The target was a phage protein.

Target sequence: MSNTETMTKTSFADYVATQDARNTIQLNIRKYCLMLCDALLMDIERQHPNSGYKFFIEEGRKYHKIVMTDCGGSNSVHAFVDKKTGEVFKPASWKAPAKIVRYNLLSIESREQCFERADWAGGYLYVR

Starting minibinder sequence: MRDRRLRRIFEHILPYLRRHYRRPRRRTVRSIKRIIRERFPHLGADDDEIAFLAVFLARYFRNQ

This is the structural model for those sequences.
């Protein structure tokens, strides 16, 4: 028998179920990030139809980066979303979020507030 | 694609709500979720998508 059996006392089925749950959570977070992109696009398209603005996800190691492309083709970071926790942060720089969590996409109430308050200029990411 | 599907569903539901549910109490997130489930089940939105659409439809009317 392997050393892993001695260490864990956890069945292989428990391990597989844990991995499946983790994968489902991460897929849901990505789904919610795509919905946030849709919300932001609908926000700016309502105000400025055919503006040429775009929102997309750039996947990193730890975060999904929500990227805005303006009408001139310039990219800026709109938000960071933790791929495992669903926590939403405003950017501190192109590569790093600010430290304070603004929303959590795995929380139904927080997610609905995030979509309700989403604006293309990013004001909703400033708590208070 | 997925972005276009939710946008098309939103644009399909919006004129129906504007025409038939004019009162503010009928345009809350809770009410719109119920309407989508009852009147638009054929559009195939899951619970997360229904919640998203309801939030954004309610938001749309609030900003009119």

All structures were computed rather than measured, as was every verdict on whether a change strengthened, weakened or maintained binding.

The first design combined the binder replacements Arg2Ile and Lys33Glu, and it scored far below the starting sequence. Arg2, in the binder's N-terminal loop, had rested against target Leu34, while Lys33 in helix 2 had formed a salt bridge with target Glu112. The variant could not be placed reliably. Putting one acid opposite another was a plausible cause, although Ile2 may have contributed.

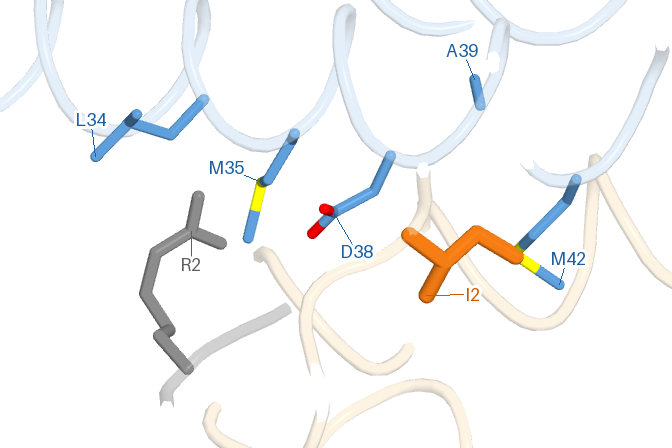
Arg2Ile overlaid on the earlier pose near target Leu34, Met35 and Asp38, with the old side chain gray, the new one orange and target residues blue. Dashes in these pictures mark polar contacts in a single prediction; the text counts only contacts that most of the models share.

Val55Ile with Arg59Lys, both in helix 3, was expected to enhance affinity greatly, and this design became the template for further replacements. Ile55 touched the same target residues as valine (Glu112, Phe115 and Glu116), perhaps filling the space better with its extra carbon. Lys59 gave up arginine's bonds to target Asp43 and the Ala118 backbone, but kept hydrogen bonds to the backbone of Phe115 and Glu116 and added packing against Met42. The two contributions could not be separated.

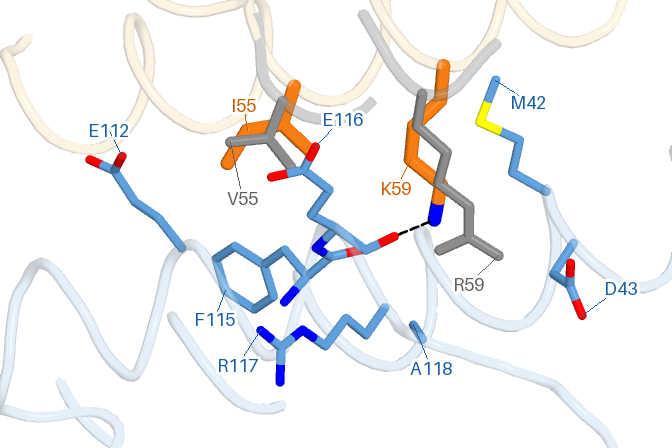
Val55Ile and Arg59Lys among target Met42, Asp43, Glu112, Phe115, Glu116 and Ala118.

Tyr60Ala plus Asn63Ala scored below the template. Toward the end of helix 3, Tyr60 had leaned on target Met42 and Asn63 on target Arg46, and neither alanine held a lasting contact. Binder Phe10 picked up Met42, but the salt bridge from binder Arg62 to target Glu116 disappeared. The shorter side chains probably left this edge less well covered.

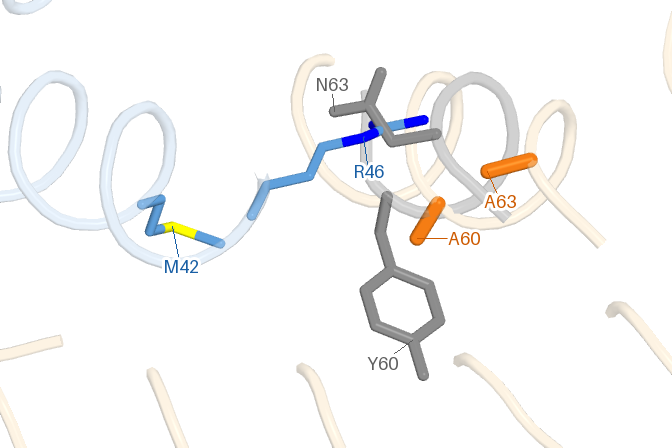
Tyr60Ala and Asn63Ala beside target Met42 and Arg46.

A large drop in predicted affinity followed Glu49Gln with Ile55Val. Valine reached the same three target residues as isoleucine, with less bulk. Glu49, early in helix 3, had only grazed target Lys31 and Met35, and Gln49 grazed Met35 alone. Binder Asp46 also lost its salt bridge to Lys31. Looser packing and weaker attraction to that lysine were both possible explanations.

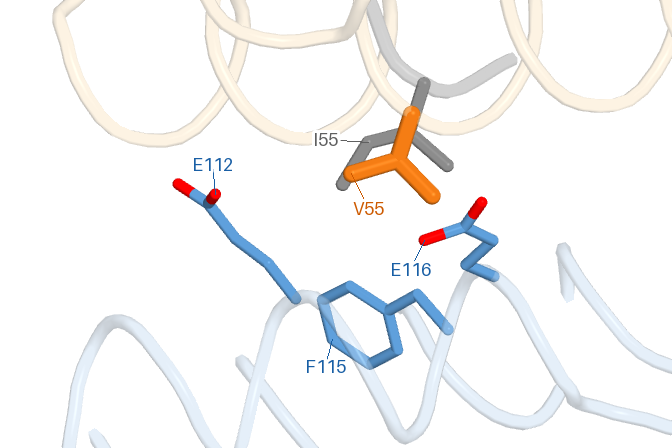
Ile55Val against target Glu112, Phe115 and Glu116.

Arg2Leu together with Asn63Ala was expected to reduce affinity. In the template, Arg2 made a backbone hydrogen bond to target Asp38, whereas Leu2 just brushed Leu34 and Asp38. Ala63 kept only a trace of the contact with target Arg46. Both ends of the binder had loosened, and either could have mattered.

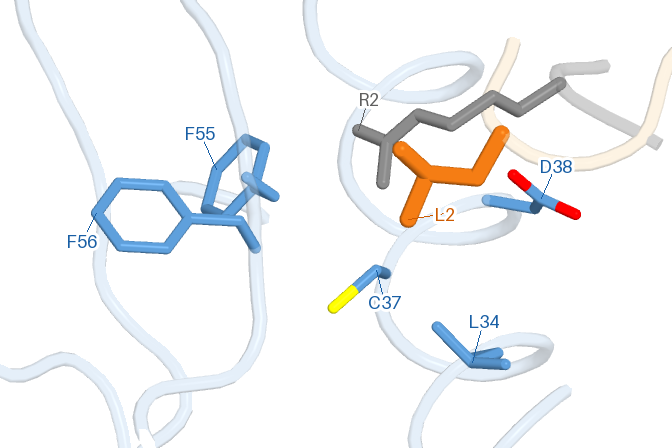
Arg2Leu near target Leu34, Asp38, Phe55 and Phe56.

The design carrying Phe56His and Arg62Gln, both in helix 3, scored far below the template. His56 retained phenylalanine's contact with target Met42 and added Ala39, but brought a more polar ring to that nonpolar patch. Neutral Gln62 lost the salt bridge to target Glu116, and binder Lys59 lost its hydrogen bond to the target's Phe115 backbone. Those lost bonds may have mattered as much as the ring.

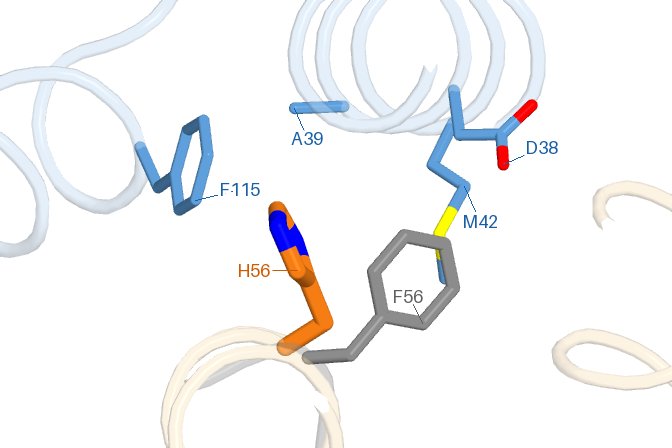
Phe56His beside target Asp38, Ala39, Met42 and Phe115.

Two charge reversals in the binder's loops, Arg26Glu and Asp46Lys, scored above the template and were carried forward. Position 26 had no persistent target contact in either form. Lys46 gave up aspartate's salt bridge to target Lys31, but binder Glu49 formed one instead. Binder Lys59 gained a hydrogen bond to the target's Ala118 backbone, and binder Phe56 regained contact with target Ala39, while binder Asp48 lost its bridge to target Arg111. Any benefit therefore seemed indirect.

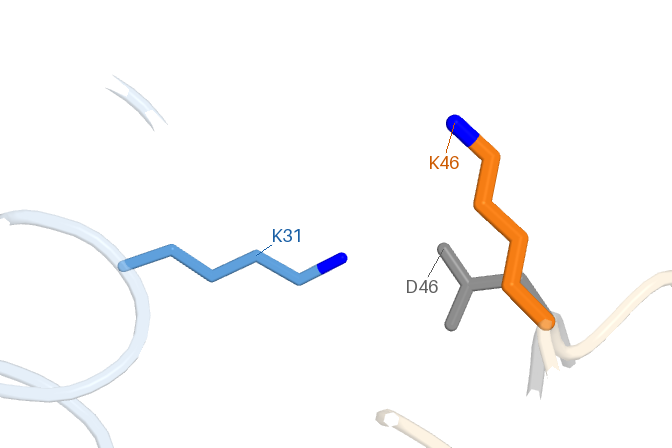
Asp46Lys next to target Lys31.

Pairing Arg2Leu with Phe52Arg was expected to reduce affinity sharply, and no dependable binding arrangement emerged. Arg2 had been contacting target Asp38, Phe55 and Phe56. Phe52, in helix 3, had packed against target Met35 and Phe115, greasy partners poorly suited to a charged group. Arg52 was the likelier culprit, since Leu2 had appeared earlier with a milder loss, though on a different template.

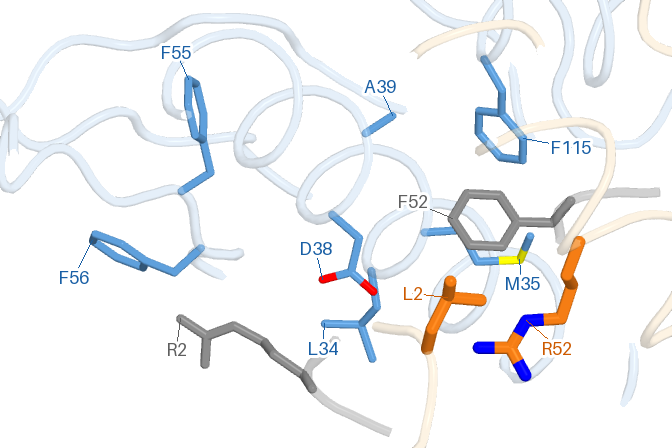
Phe52Arg and Arg2Leu with target Met35, Asp38, Phe55, Phe56 and Phe115.

On its own, Met1Phe scored below the template. Both side chains lay against target Asp38, so the contacts did not explain the loss. A rigid ring may have fitted there less easily than flexible methionine.

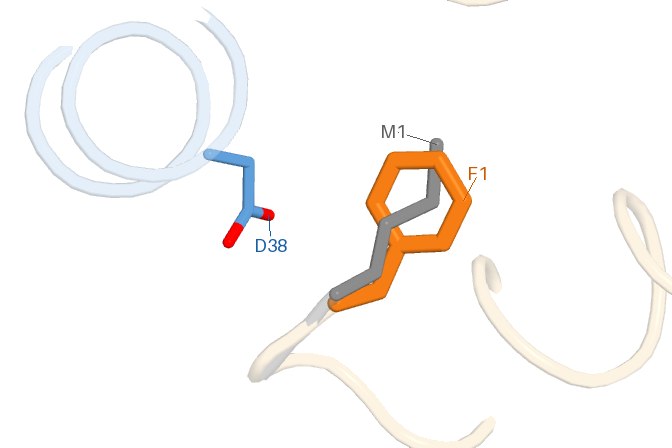
Met1Phe beside target Asp38.

Predicted affinity fell steeply with the single replacement Ile55Arg. Isoleucine had nestled against target Phe115, Glu112 and Glu116, and with arginine the binder had no well-defined position. Despite the two nearby acids, this site apparently called for compact nonpolar packing against the ring and the glutamates' carbon chains.

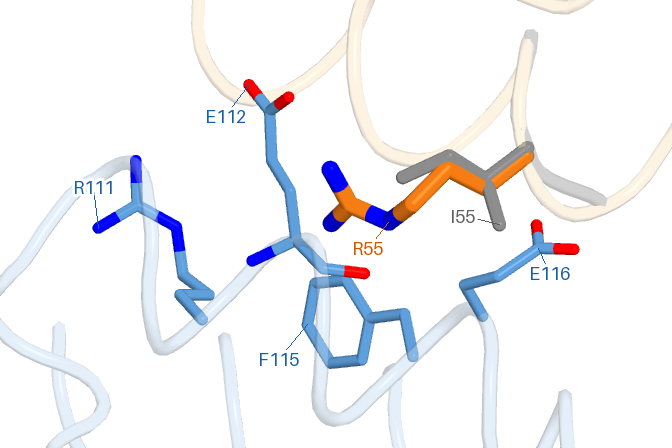
Ile55Arg overlaid on the earlier pose near target Arg111, Glu112, Phe115 and Glu116.

Lys59Glu with Asn63Gln scored far below the template and gave no trustworthy complex. Lys59 had hydrogen-bonded to the backbone of target Phe115, Glu116 and Ala118, where a helix ends and exposes carbonyl oxygens. Such a site generally welcomes a positive hydrogen-bond donor and would repel glutamate. Lengthening Asn63, which had touched target Arg46, was not tested separately.

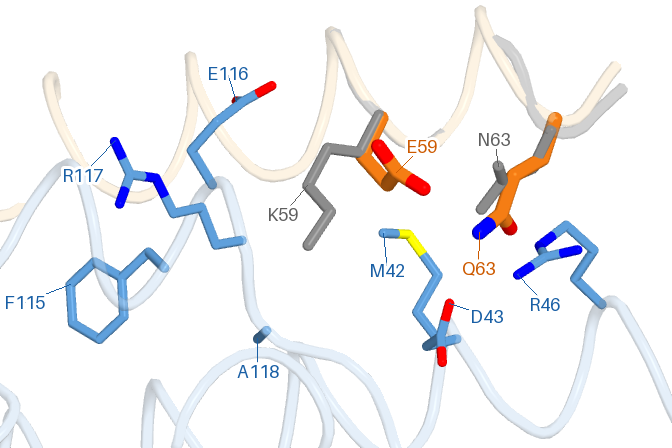
Lys59Glu and Asn63Gln overlaid on the earlier pose near target Met42, Arg46, Phe115, Glu116 and Ala118.

Asp48Leu plus Asn63Gln was expected to reduce affinity greatly, and the binder's placement was again uncertain. Asp48, near the start of helix 3, had made a salt bridge to target Lys31 and a hydrogen bond to Tyr32. Leucine could supply neither, which offered a reasonable explanation, although Gln63 beside target Arg46 remained a suspect.

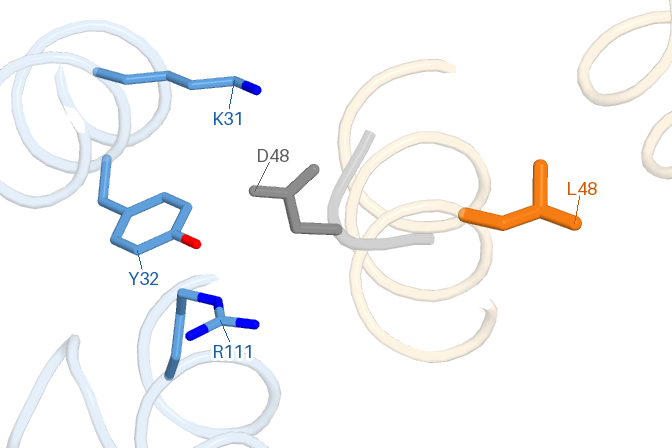
Asp48Leu overlaid on the earlier pose near target Lys31, Tyr32 and Arg111.

With Glu49Trp and Lys59Gln, the design scored far below the template and lacked a reliable binding mode. Tryptophan removed the acid paired with target Lys31. Glutamine could still donate hydrogen bonds, but was shorter than lysine and offered no charge to the target backbone around Phe115, Glu116 and Ala118. Either loss could have been responsible.

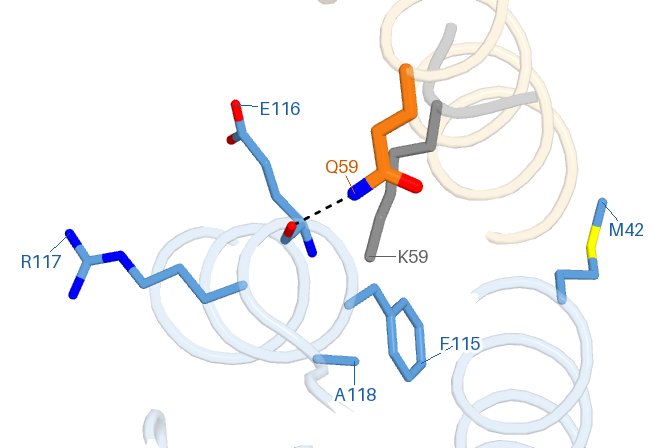
Lys59Gln near target Met42, Phe115, Glu116 and Ala118.

Phe56Arg scored about level with the template and was not adopted. Phenylalanine had packed against target Asp38, Ala39 and Met42. Arginine kept the latter two contacts and hydrogen-bonded to the backbone of Ala39 and Phe115. The binder shifted, bringing its Leu6, Arg7 and Phe10 onto the target while Met1 and Arg2 lost interactions. Gains and losses apparently balanced, and a ring was not essential here.

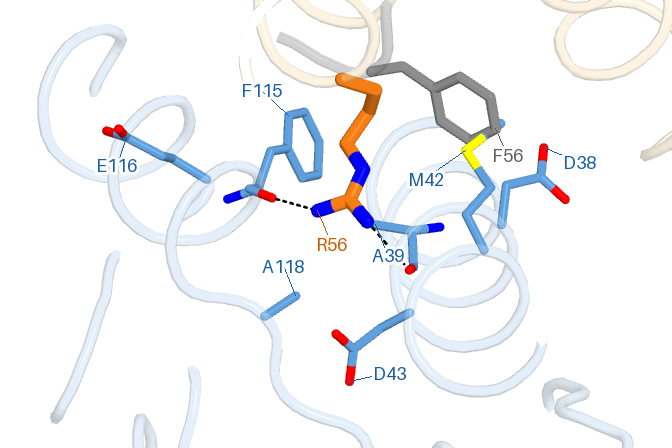
Phe56Arg among target Asp38, Ala39, Met42 and Phe115.

Combining Lys33Arg with Ile55Arg was expected to reduce affinity severely, with no convincing complex to inspect. Arg33 preserved the charge that had paired with target Glu112, while Arg55 again removed the nonpolar contact with target Phe115. Because Ile55Arg alone had caused a similar drop, little could be learned about Arg33.

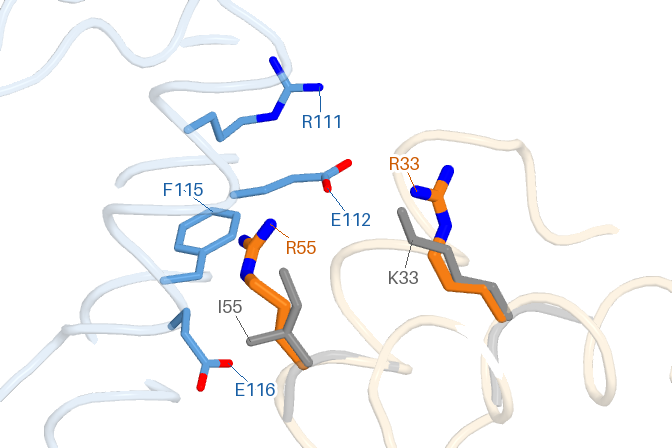
Ile55Arg and Lys33Arg overlaid on the earlier pose near target Glu112, Phe115 and Glu116.

Leu6Ile with Glu49Trp scored far below the template. Leu6, in helix 1, had made only glancing contact with target Met35, and Ile6 made none consistently. Trp49 packed against Met35 but gave up the salt bridge to target Lys31, and binder Phe56 lost contact with target Ala39. The added nonpolar surface seemed a poor trade for the charge pair.

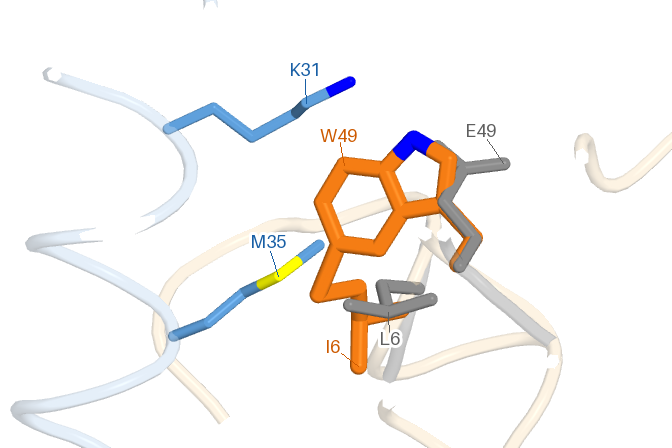
Glu49Trp and Leu6Ile near target Lys31 and Met35.

A large reduction in affinity was predicted for Ile55His with Asn63Glu, whose position on the target was unresolved. Glu63 might have been expected to suit target Arg46, which Asn63 had touched, but no benefit was visible. His55 put a flat, polar ring where isoleucine had packed against target Glu112, Phe115 and Glu116, and probably fitted poorly.

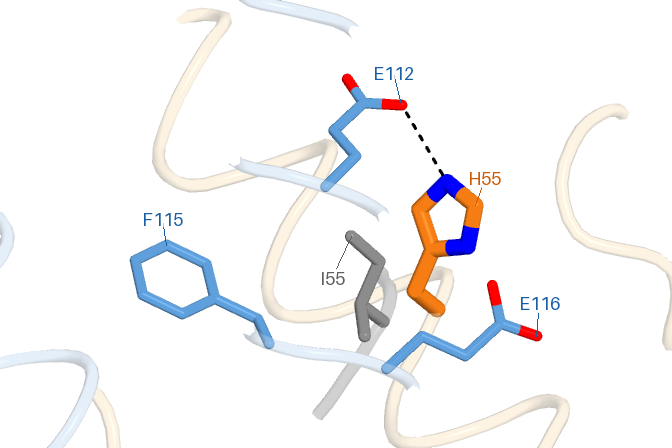
Ile55His near target Glu112, Phe115 and Glu116.

Met1Arg plus Glu49Gln scored far below the template. Arg1 left methionine's resting place on target Asp38 and only skimmed target Phe56, and binder Arg2 lost its hydrogen bond to Asp38. Gln49 lost the salt bridge to target Lys31, keeping just a faint contact with Met35. Every design lacking Glu49 had dropped steeply, though each also carried a second replacement.

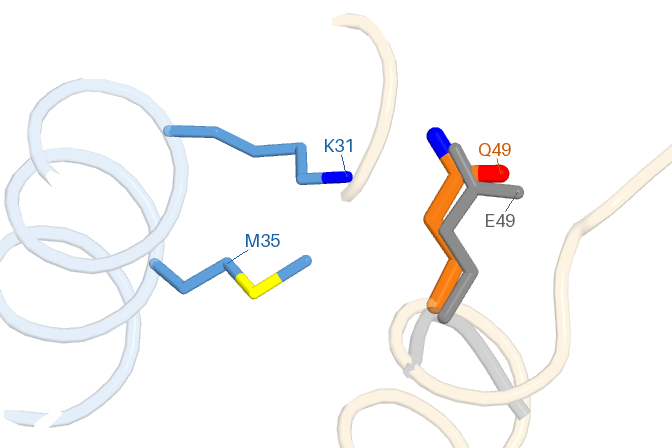
Glu49Gln beside target Lys31 and Met35.

The single replacement Phe56Met was expected to enhance affinity, and it was kept. Methionine retained phenylalanine's packing against target Ala39 and Met42, let go of Asp38 and reached Phe115. Its flexible, nonpolar chain probably fitted between these target helices better than the ring had, outweighing the loss of a hydrogen bond from binder Arg2 to the backbone of target Phe55.

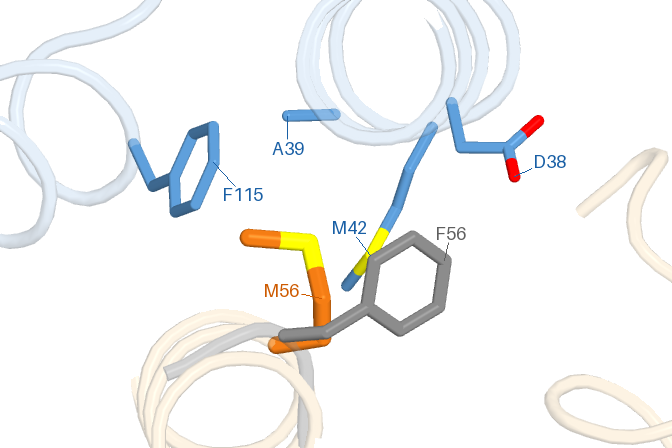
Phe56Met among target Asp38, Ala39, Met42 and Phe115.

That design was the best overall. It carried Arg26Glu, Asp46Lys, Val55Ile, Phe56Met and Arg59Lys, scored far above the starting sequence and had a confidently predicted interface.

Final sequence: MRDRRLRRIFEHILPYLRRHYRRPRERTVRSIKRIIRERFPHLGAKDDEIAFLAIMLAKYFRNQ

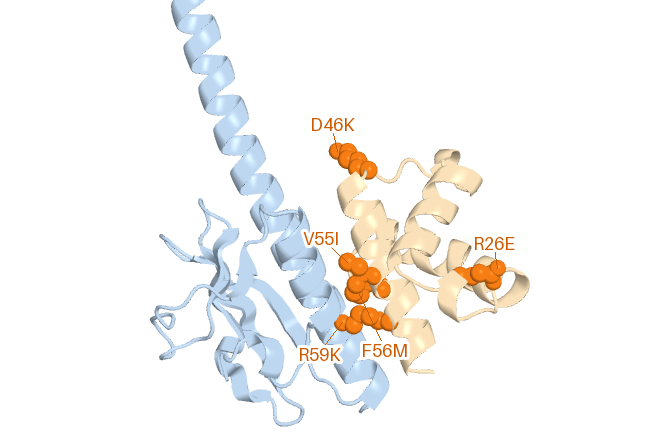
The final complex, with the target pale blue, the binder pale orange and side chains that differ from the start shown as orange spheres.

Taken together, the predictions favored a nonpolar core on binder helix 3. Phe52 covered target Met35 and Phe115, Ile55 sat against target Glu112, Phe115 and Glu116, and flexible Met56 spanned target Ala39, Met42 and Phe115. The clearest evidence came from single replacements: position 55 rejected arginine, whereas position 56 tolerated it but preferred methionine.

Around that core, the favored designs matched the target's polar groups. Binder Asp48 and Glu49 supplied acids for target Lys31, with Asp48 also bonding to Tyr32. Binder Lys59 met the target backbone at Phe115, Glu116 and Ala118, and binder Lys33 and Arg62 paired with target Glu112 and Glu116, respectively. At the edges, binder Met1 and Arg2 lay by target Asp38, and binder Asn63 by target Arg46. These preferences were less certain, since most came from paired replacements.

The predictions argued against charged or polar side chains at binder positions 52 and 55, removing the acids at 48 and 49, giving up the positive charges at 33, 59 and 62, trimming 60 and 63 to alanine, and placing phenylalanine at position 1.